The starting design was a nanobody of 115 residues, modelled against a ribosomal protein/NADH dehydrogenase domain-containing protein from Acytosteliales, possibly a single domain of it.

Target sequence: MQRFYKVLDLPKPKQYSALYKAYCMQKIYLYNTEKITFITSKYGKDVTGSRMFKYTYLEPFKYWNSDVQFEEKKMISGEPGVEIKKVDGTVHFIAGRGKTADQLITEVLEKADGKKINVNIPDY

Starting nanobody: QVQLQESGGGLVQAGGSLRLSCAVSGITVSDAFLYWYRQAPGKQRELVAIILFLDFTTYADSAKGRFTISRDNTKNTVYLQMDNLKPEDTAVYYCNAVYPYGEYWGQGTQVTVSS

The two are predicted to dock like this:
């Protein structure tokens, strides 16, 4: 990932420490989760929450959870949302249409056993 | 060329079972959303079942508990197991695959459930 501060709508960093700070604000470990597939749709309406979810949460998830498989799928139509496979084989799907990024993250954390980690970030 | 070919339809007594198959060529089933639809004479085509990339499944209310969608990636085939069939399940059943650059349909297979 490059230019993460642009994706997260943060000030341009002078050093990698600002990028690290941006990711620490969304430091979340996903427990008992094997794979997450993020699905977007070319056609359809009311997908703004899915785009904001990608920028706010999905990239930090990838950064902090290298043992979890992540896929992004762009489909011509159909079912935008987040598909989650747990280590026990259970599969969940959170539909993305009509939801804000905050609504999506709430449901995603519930199904992916997400735990936010408080990080003490020095002010440089 | 993407092709979808349904099979496994036929005549069955109420309470019986059928397994529909949809053989897919030109596309990998693991890369598509996969659907079963049905259309009874004089009625609109209706969704029956969906399977997503990680095998999340969902069903129309009329199919829940009786029908199971699945796929076999090694055979590039989608299935619809239909149990406890009722006369109102009589229809032509279609498989449908949605891919990043296209959407494809089979020509259908007839299912007839006698009372």
């Amino acid at each position: 990932m490059q230019r993460f501060y642009k994706v997260l709508d943060l000030p341009k960093p002078k050093q990698y420490s600002a990028l690290y700070k941006a990711y620490c604000m969304q430091k979340i470990y996903l427990y008992n989760t094997e794979k997450i597939t993020f699905i977007t749709s070319k056609y359809g309406k009311d997908v703004t929450g899915s785009r904001m979810f990608k920028y706010t949460y999905l990239e930090p998830f990838k950064y902090w959870n290298s043992d979890v498989q992540f896929e992004e799928k762009k489909m011509i139509s159909g079912e935008p949302g987040v598909e989650i496979k747990k280590v026990d084989g259970t599969v969940h799907f959170i539909a993305g249409r009509g939801k804000t990024a905050d609504q999506l993250i709430t449901e995603v954390l519930e199904k992916a056993d997400g735990k936010k980690i408080n990080v003490n970030i020095p002010d440089y | 060329q993407v092709q979808l070919q349904e099979s496994g339809g036929g005549l069955v007594q109420a309470g019986g079972s059928l397994r529909l198959s949809c053989a897919v060529s030109g596309i990998t089933v693991s890369d598509a959303f996969l659907y079963w639809y049905r259309q009874a004479p004089g009625k609109q085509r209706e969704l029956v079942a969906i399977i997503l990339f990680l095998d999340f499944t969902t069903y129309a209310d009329s199919a829940k508990g009786r029908f199971t969608i699945s796929r076999d990636n090694t055979k590039n085939t989608v299935y619809l197991q239909m149990d406890n069939l009722k006369p109102e399940d009589t229809a032509v059943y279609y498989c449908n695959a949605v891919y990043p650059y296209g959407e494809y349909w089979g020509q259908g297979t007839q299912v007839t459930v006698s009372s």

Residues are numbered sequentially along each chain, not by an antibody scheme. The nanobody lay across several target strands and the loop from Ile76 to Glu79. Its CDR2 residues, Leu52 to Phe56, packed on the strands, and all but Leu52 formed backbone hydrogen bonds with target Glu83. In CDR1, Asp31 made a salt bridge with target Lys73, and Phe33 reached the loop. CDR3 rested on target Met75 through Pro100. Every structure and binding effect described here was computed, and none was measured.

The first variant carried E103I in CDR3, where Glu103 only grazed target Ser77. Predicted binding was essentially unchanged. Ile103 packed on target Ile76, but this hydrophobic contact brought no clear benefit, and the starting design remained the reference.

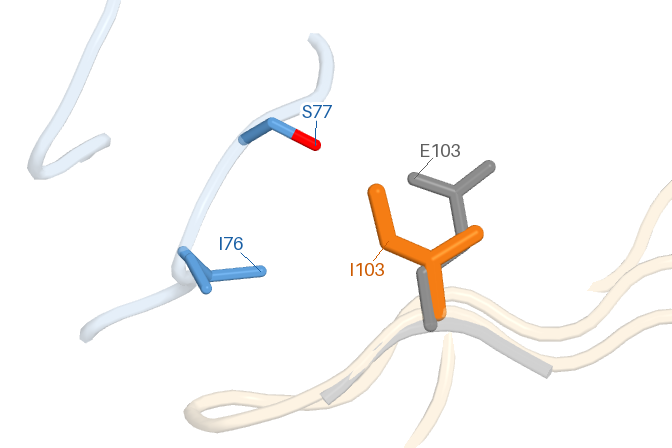
E103I beside target Ile76 and Ser77, with the old side chain gray, the new one orange and target residues blue. These views use one predicted model apiece and draw its polar contacts as dashes; a bond that most other predictions lack is treated as absent in the text.

L54V/D55P altered CDR2, where Leu54 packed on target Lys35 and Glu83, and both residues made backbone hydrogen bonds to Glu83. The result was a predicted loss, with no reliable pose. Proline lacks an amide hydrogen and restricts the backbone, which may have disturbed those bonds, though valine could also have contributed.

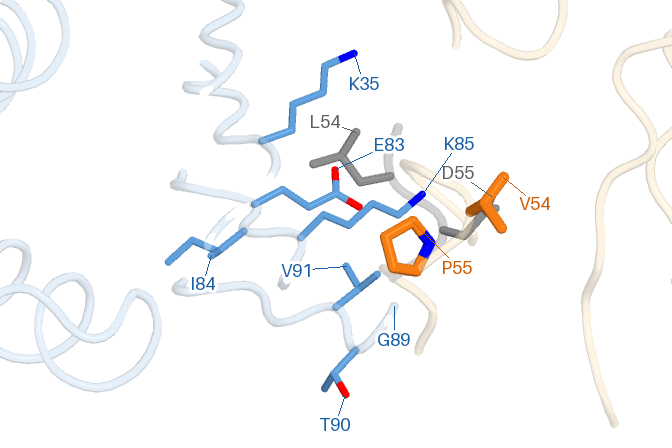
L54V/D55P laid onto the earlier pose, near target Lys35, Glu83 and Val91.

L52T replaced a CDR2 leucine that rested on target Glu79 and Phe93. It was predicted to diminish binding. The complex could not be modelled with confidence, perhaps because the shorter, polar threonine covered the aromatic ring poorly.

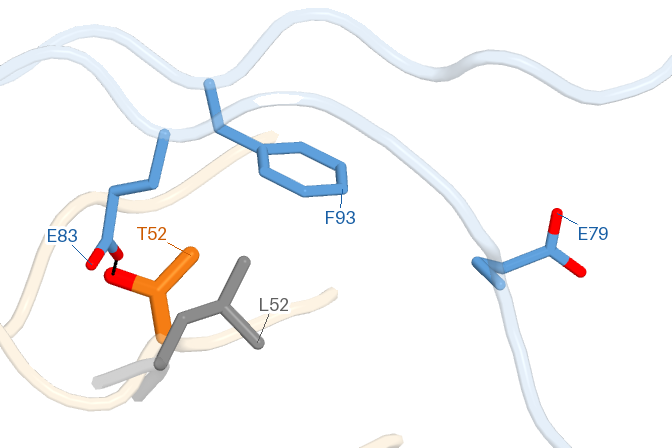
L52T with target Glu79, Glu83 and Phe93.

F33I exchanged the CDR1 ring that touched target Ile39, Met75, Gly78 and Glu79. A large predicted gain followed, and this variant became the reference. Ile33 kept the contacts with Met75 and Glu79, and binder Tyr35 now packed on Glu79 too. The smaller hydrophobic side chain probably let the target loop settle against CDR1.

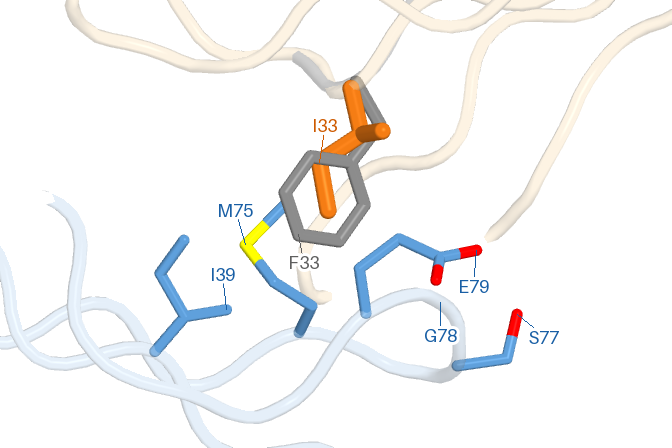
F33I with target Ile39, Met75, Gly78 and Glu79.

G102E/E103R changed CDR3 residues that lightly brushed target Ile76 and Ser77, respectively. Predicted binding fell steeply, and no dependable pose emerged. Losing glycine's flexibility or placing charges near Ile76 might have been responsible, but the edits were not separated.

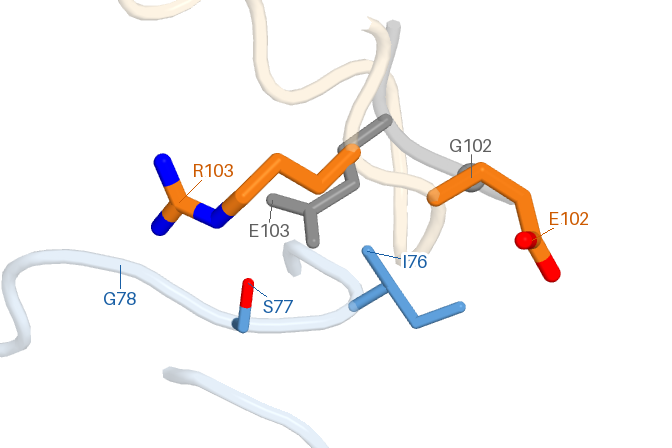
G102E/E103R laid onto the earlier pose, beside target Ile76, Ser77 and Gly78.

F53Y/V98Q involved CDR2 Phe53, which lay against target Thr37, Ile39, Lys73 and Met75, and CDR3 Val98, which packed on target Ser77. The pair produced a large predicted loss and left the binding mode uncertain. Both edits added polar groups at packed positions, so either could have been costly.

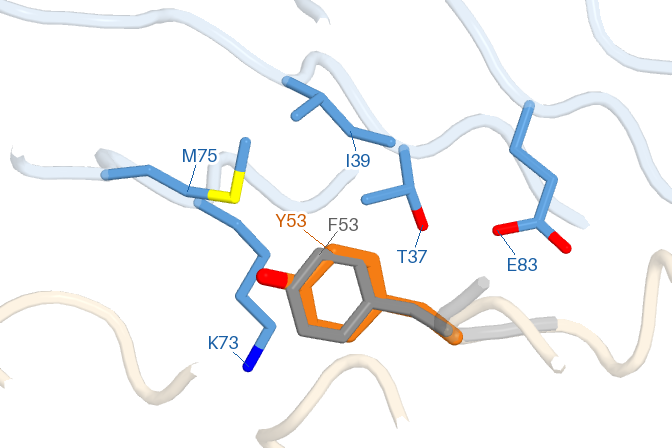
F53Y among target Thr37, Ile39, Lys73, Met75 and Glu83.

In F56W/P100Q, the outgoing Phe56 covered target Glu83, Val91, His92 and Phe93, while Pro100 touched target Met75. Together the edits were predicted to boost binding, and both entered the reference. Trp56 spread a larger ring over the same residues. Gln100 packed on target Lys74 and formed a backbone-to-backbone hydrogen bond with Ile76, plausibly because replacing proline freed an amide hydrogen. Binder Ile33 also reached target Gly78. Neither edit could be credited alone.

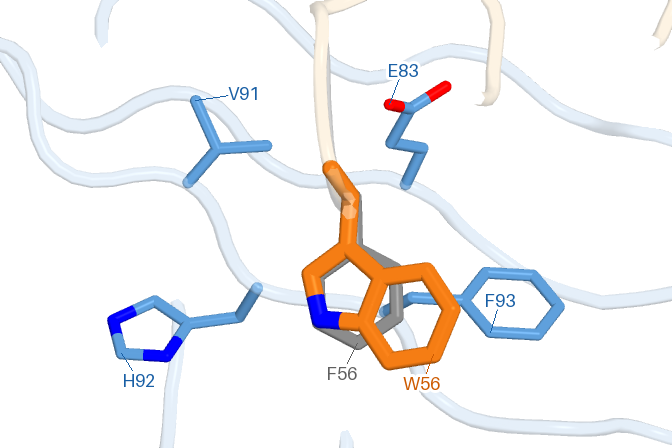
F56W against target Glu83, Val91, His92 and Phe93.

V98N put a polar amide in place of the valine resting on target Ser77. It was predicted to diminish binding sharply. Asn98 packed on target Met75 and hydrogen-bonded to the Ser77 backbone, but binder Ile33 lost Gly78 and Glu79, and binder Tyr35 lost a hydrogen bond it had been making to Glu79. The new bond apparently came at the expense of CDR1's hold on the loop.

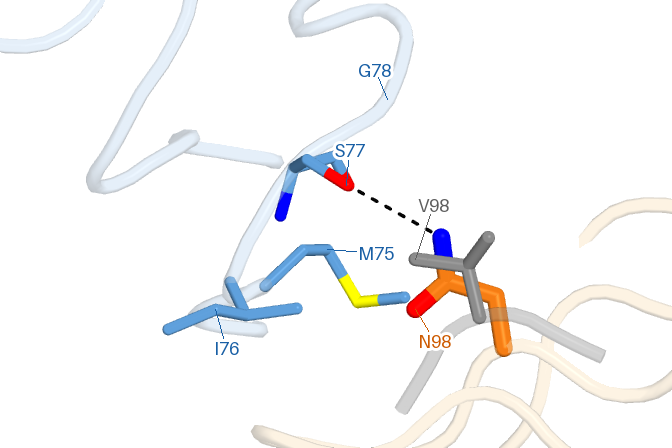
V98N beside target Met75, Ile76, Ser77 and Gly78.

Y35T shortened the binder tyrosine that both packed on and hydrogen-bonded to target Glu79. This gave a large predicted loss, without a trustworthy pose. Threonine also has a hydroxyl, but probably held it too far from the carboxylate.

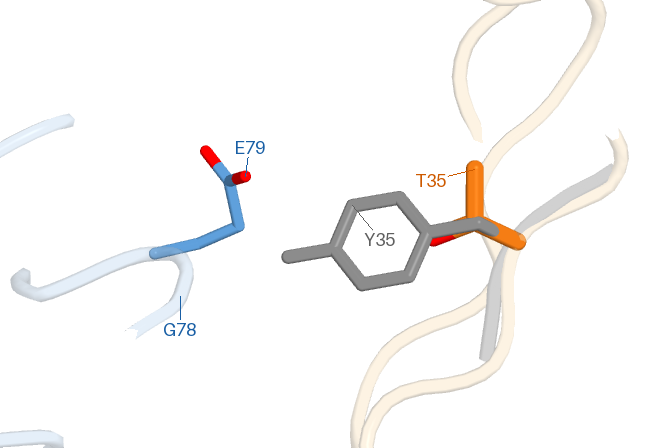
Y35T laid onto the earlier pose, near target Gly78 and Glu79.

F53Y was then made alone, adding a hydroxyl to the ring set among target Thr37, Ile39, Lys73 and Met75. Predicted binding dropped heavily, and the nanobody could not be placed with confidence. This edit was therefore sufficient for a loss in the current reference, suggesting that the largely nonpolar site lacked room or a partner for the hydroxyl.

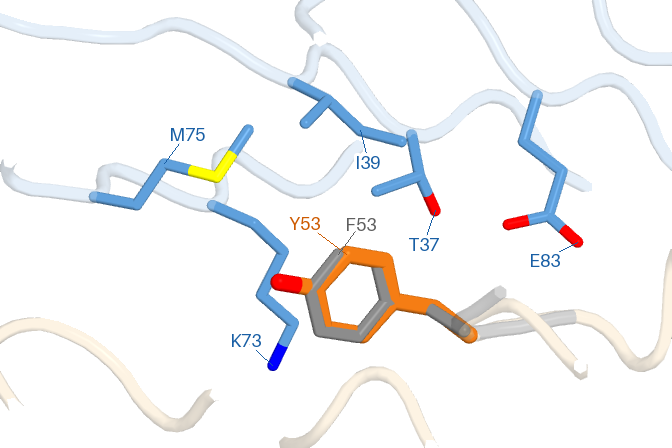
F53Y with target Thr37, Ile39, Lys73, Met75 and Glu83.

L54E/V98I replaced the leucine lying on target Lys35, Thr37 and Glu83, along with the valine on Ser77. The outcome was a large predicted loss with an unresolved pose. Glutamate may have been repelled by Glu83, or isoleucine may have crowded the loop.

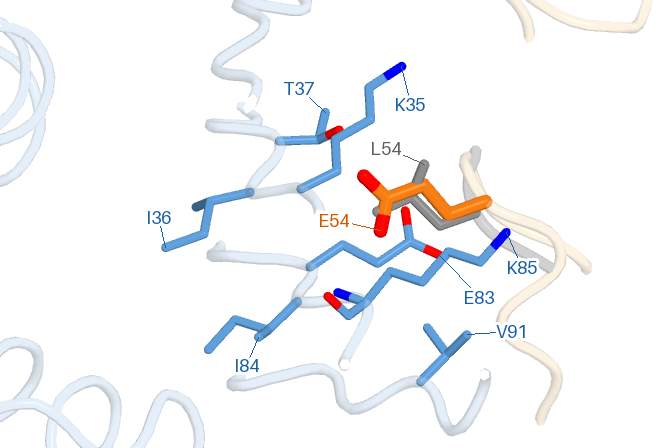
L54E laid onto the earlier pose, near target Lys35, Thr37 and Glu83.

Q100I changed the glutamine that packed on target Lys74 and paired with the Ile76 backbone. The variant was predicted to diminish binding greatly. Ile100 still touched Lys74, but the backbone bond vanished and the pose shifted, separating binder Ile33 from Gly78 and removing binder Tyr35's packing on Glu79. Branching close to the main chain may have hindered the pairing.

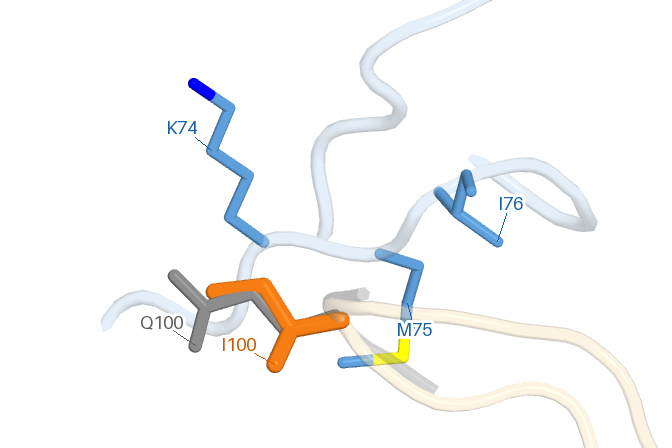
Q100I beside target Lys74, Met75 and Ile76.

Q100R placed a long, charged side chain at the same site beside target Lys74 and Ile76. A large predicted loss resulted here too, with no credible pose. Arginine is unbranched near the backbone, so repulsion from Lys74 was the likelier cause.

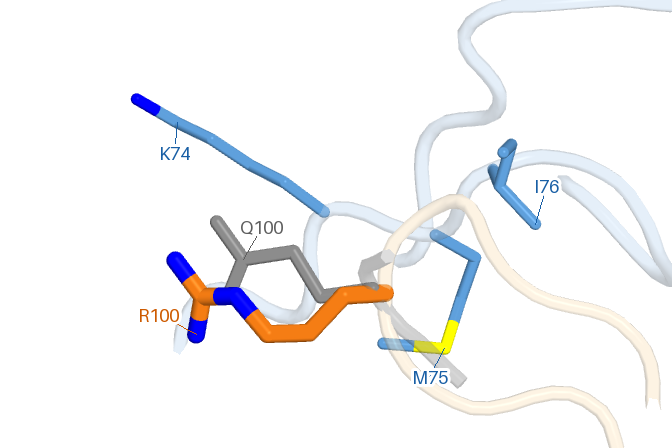
Q100R laid onto the earlier pose, beside target Lys74, Met75 and Ile76.

L52F enlarged the leucine that now contacted target Glu79, Glu83 and Phe93. Binding was predicted to diminish markedly. Phe52 packed on target Ile39 and Phe93, while binder Ile33 lost Met75, Gly78 and Glu79. The ring seemed to wedge CDR1 away. Together with the threonine result, this suggested a site suited to a medium-sized hydrophobic residue.

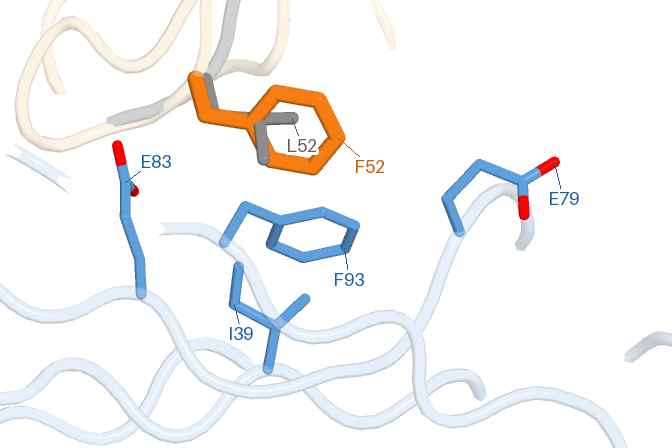
L52F with target Ile39, Glu79, Glu83 and Phe93.

I33R/Y101M altered the isoleucine packed on target Met75, Gly78 and Glu79, and a CDR3 tyrosine that skimmed Ile76. It brought a large predicted loss and no convincing pose. Despite the nearby Glu79, arginine was probably too long and polar for this snug spot, although the methionine's share was unknown.

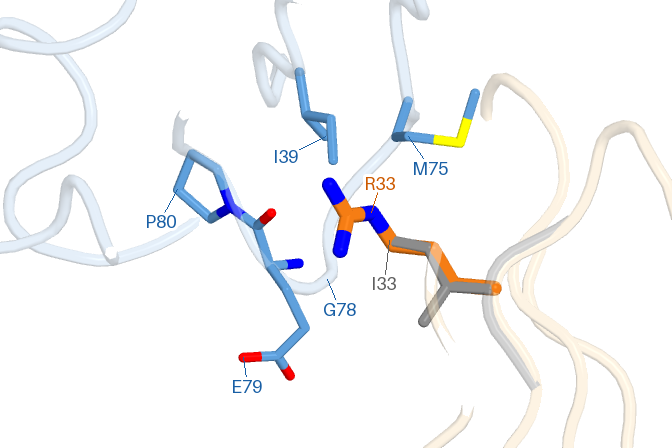
I33R laid onto the earlier pose, near target Ile39, Met75, Gly78 and Glu79.

Y35T/L54E combined edits to the tyrosine bonded to target Glu79 and the leucine on target Lys35, Thr37 and Glu83. The predicted loss was again large. In a shifted pose, Thr35 made no lasting contact, binder Ile33 and Leu52 both lost Glu79, and Ile33 lost Gly78. Glu54 formed a salt bridge with target Lys35 but also approached the like-charged Glu71. The bridge apparently could not offset that repulsion and the loosened loop. The contacts did not explain why this pair yielded a pose when Y35T alone had not.

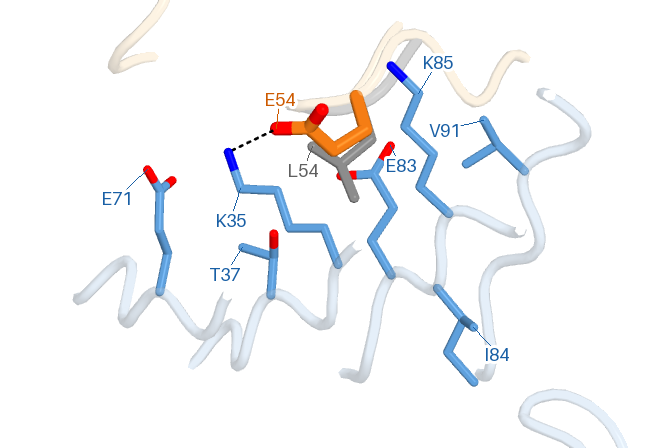
L54E among target Lys35, Thr37, Glu71 and Glu83.

E103I was revisited in the current reference, where Glu103 faintly touched target Ile76 and Ser77. This time there was a predicted gain, and the edit was kept. Ile103 packed on Ile76 just as before, so its own contacts did not explain the difference. Possibly the backbone pairing at Gln100 now held CDR3 where that packing could count.

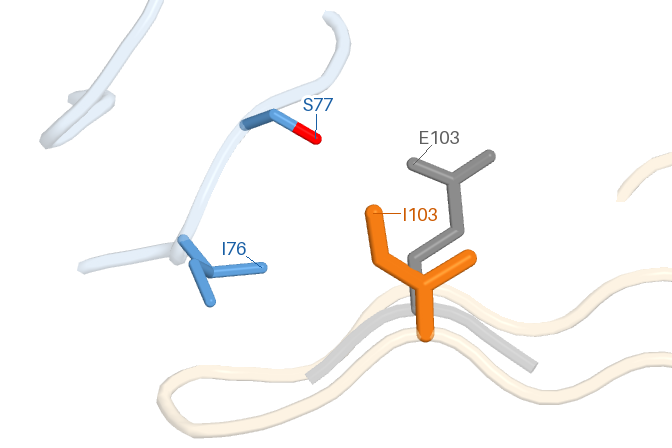
E103I next to target Ile76 and Ser77.

The best design overall carried F33I/F56W/P100Q/E103I. It showed a large predicted gain over the start and a confidently modelled interface, in which binder Tyr99 also paired with the backbone of target Ile76.

Final nanobody: QVQLQESGGGLVQAGGSLRLSCAVSGITVSDAILYWYRQAPGKQRELVAIILFLDWTTYADSAKGRFTISRDNTKNTVYLQMDNLKPEDTAVYYCNAVYQYGIYWGQGTQVTVSS

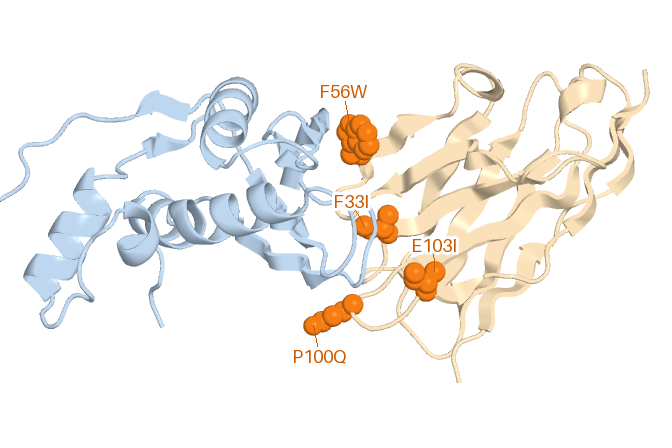
The final complex, with the target pale blue, the binder pale orange and side chains that differ from the start as orange spheres.

For this target, the predictions favored a CDR2 that kept its backbone hydrogen bonds to target Glu83 amid hydrophobic packing: leucine at 52 and 54, phenylalanine at 53 against target Ile39 and Met75, and a large aromatic at 56 over target Val91 to Phe93. In CDR1 they favored a compact isoleucine at 33 and a tyrosine at 35 long enough to reach target Glu79. The Asp31 salt bridge to target Lys73 persisted but was never tested. In CDR3 they favored valine at 98, neutral glutamine at 100 with its backbone paired to target Ile76, and, in that setting, isoleucine at 103.

The predictions disfavored threonine or an aromatic ring at 52, a hydroxyl on the ring at 53, a short residue at 35, asparagine at 98, and isoleucine or arginine at 100. Proline at 55 and charges at 33 or 54 were also suspect, though tried only in pairs. Above all, they disfavored gaining a local hydrogen bond or salt bridge at the cost of CDR1's hold on target Gly78 and Glu79.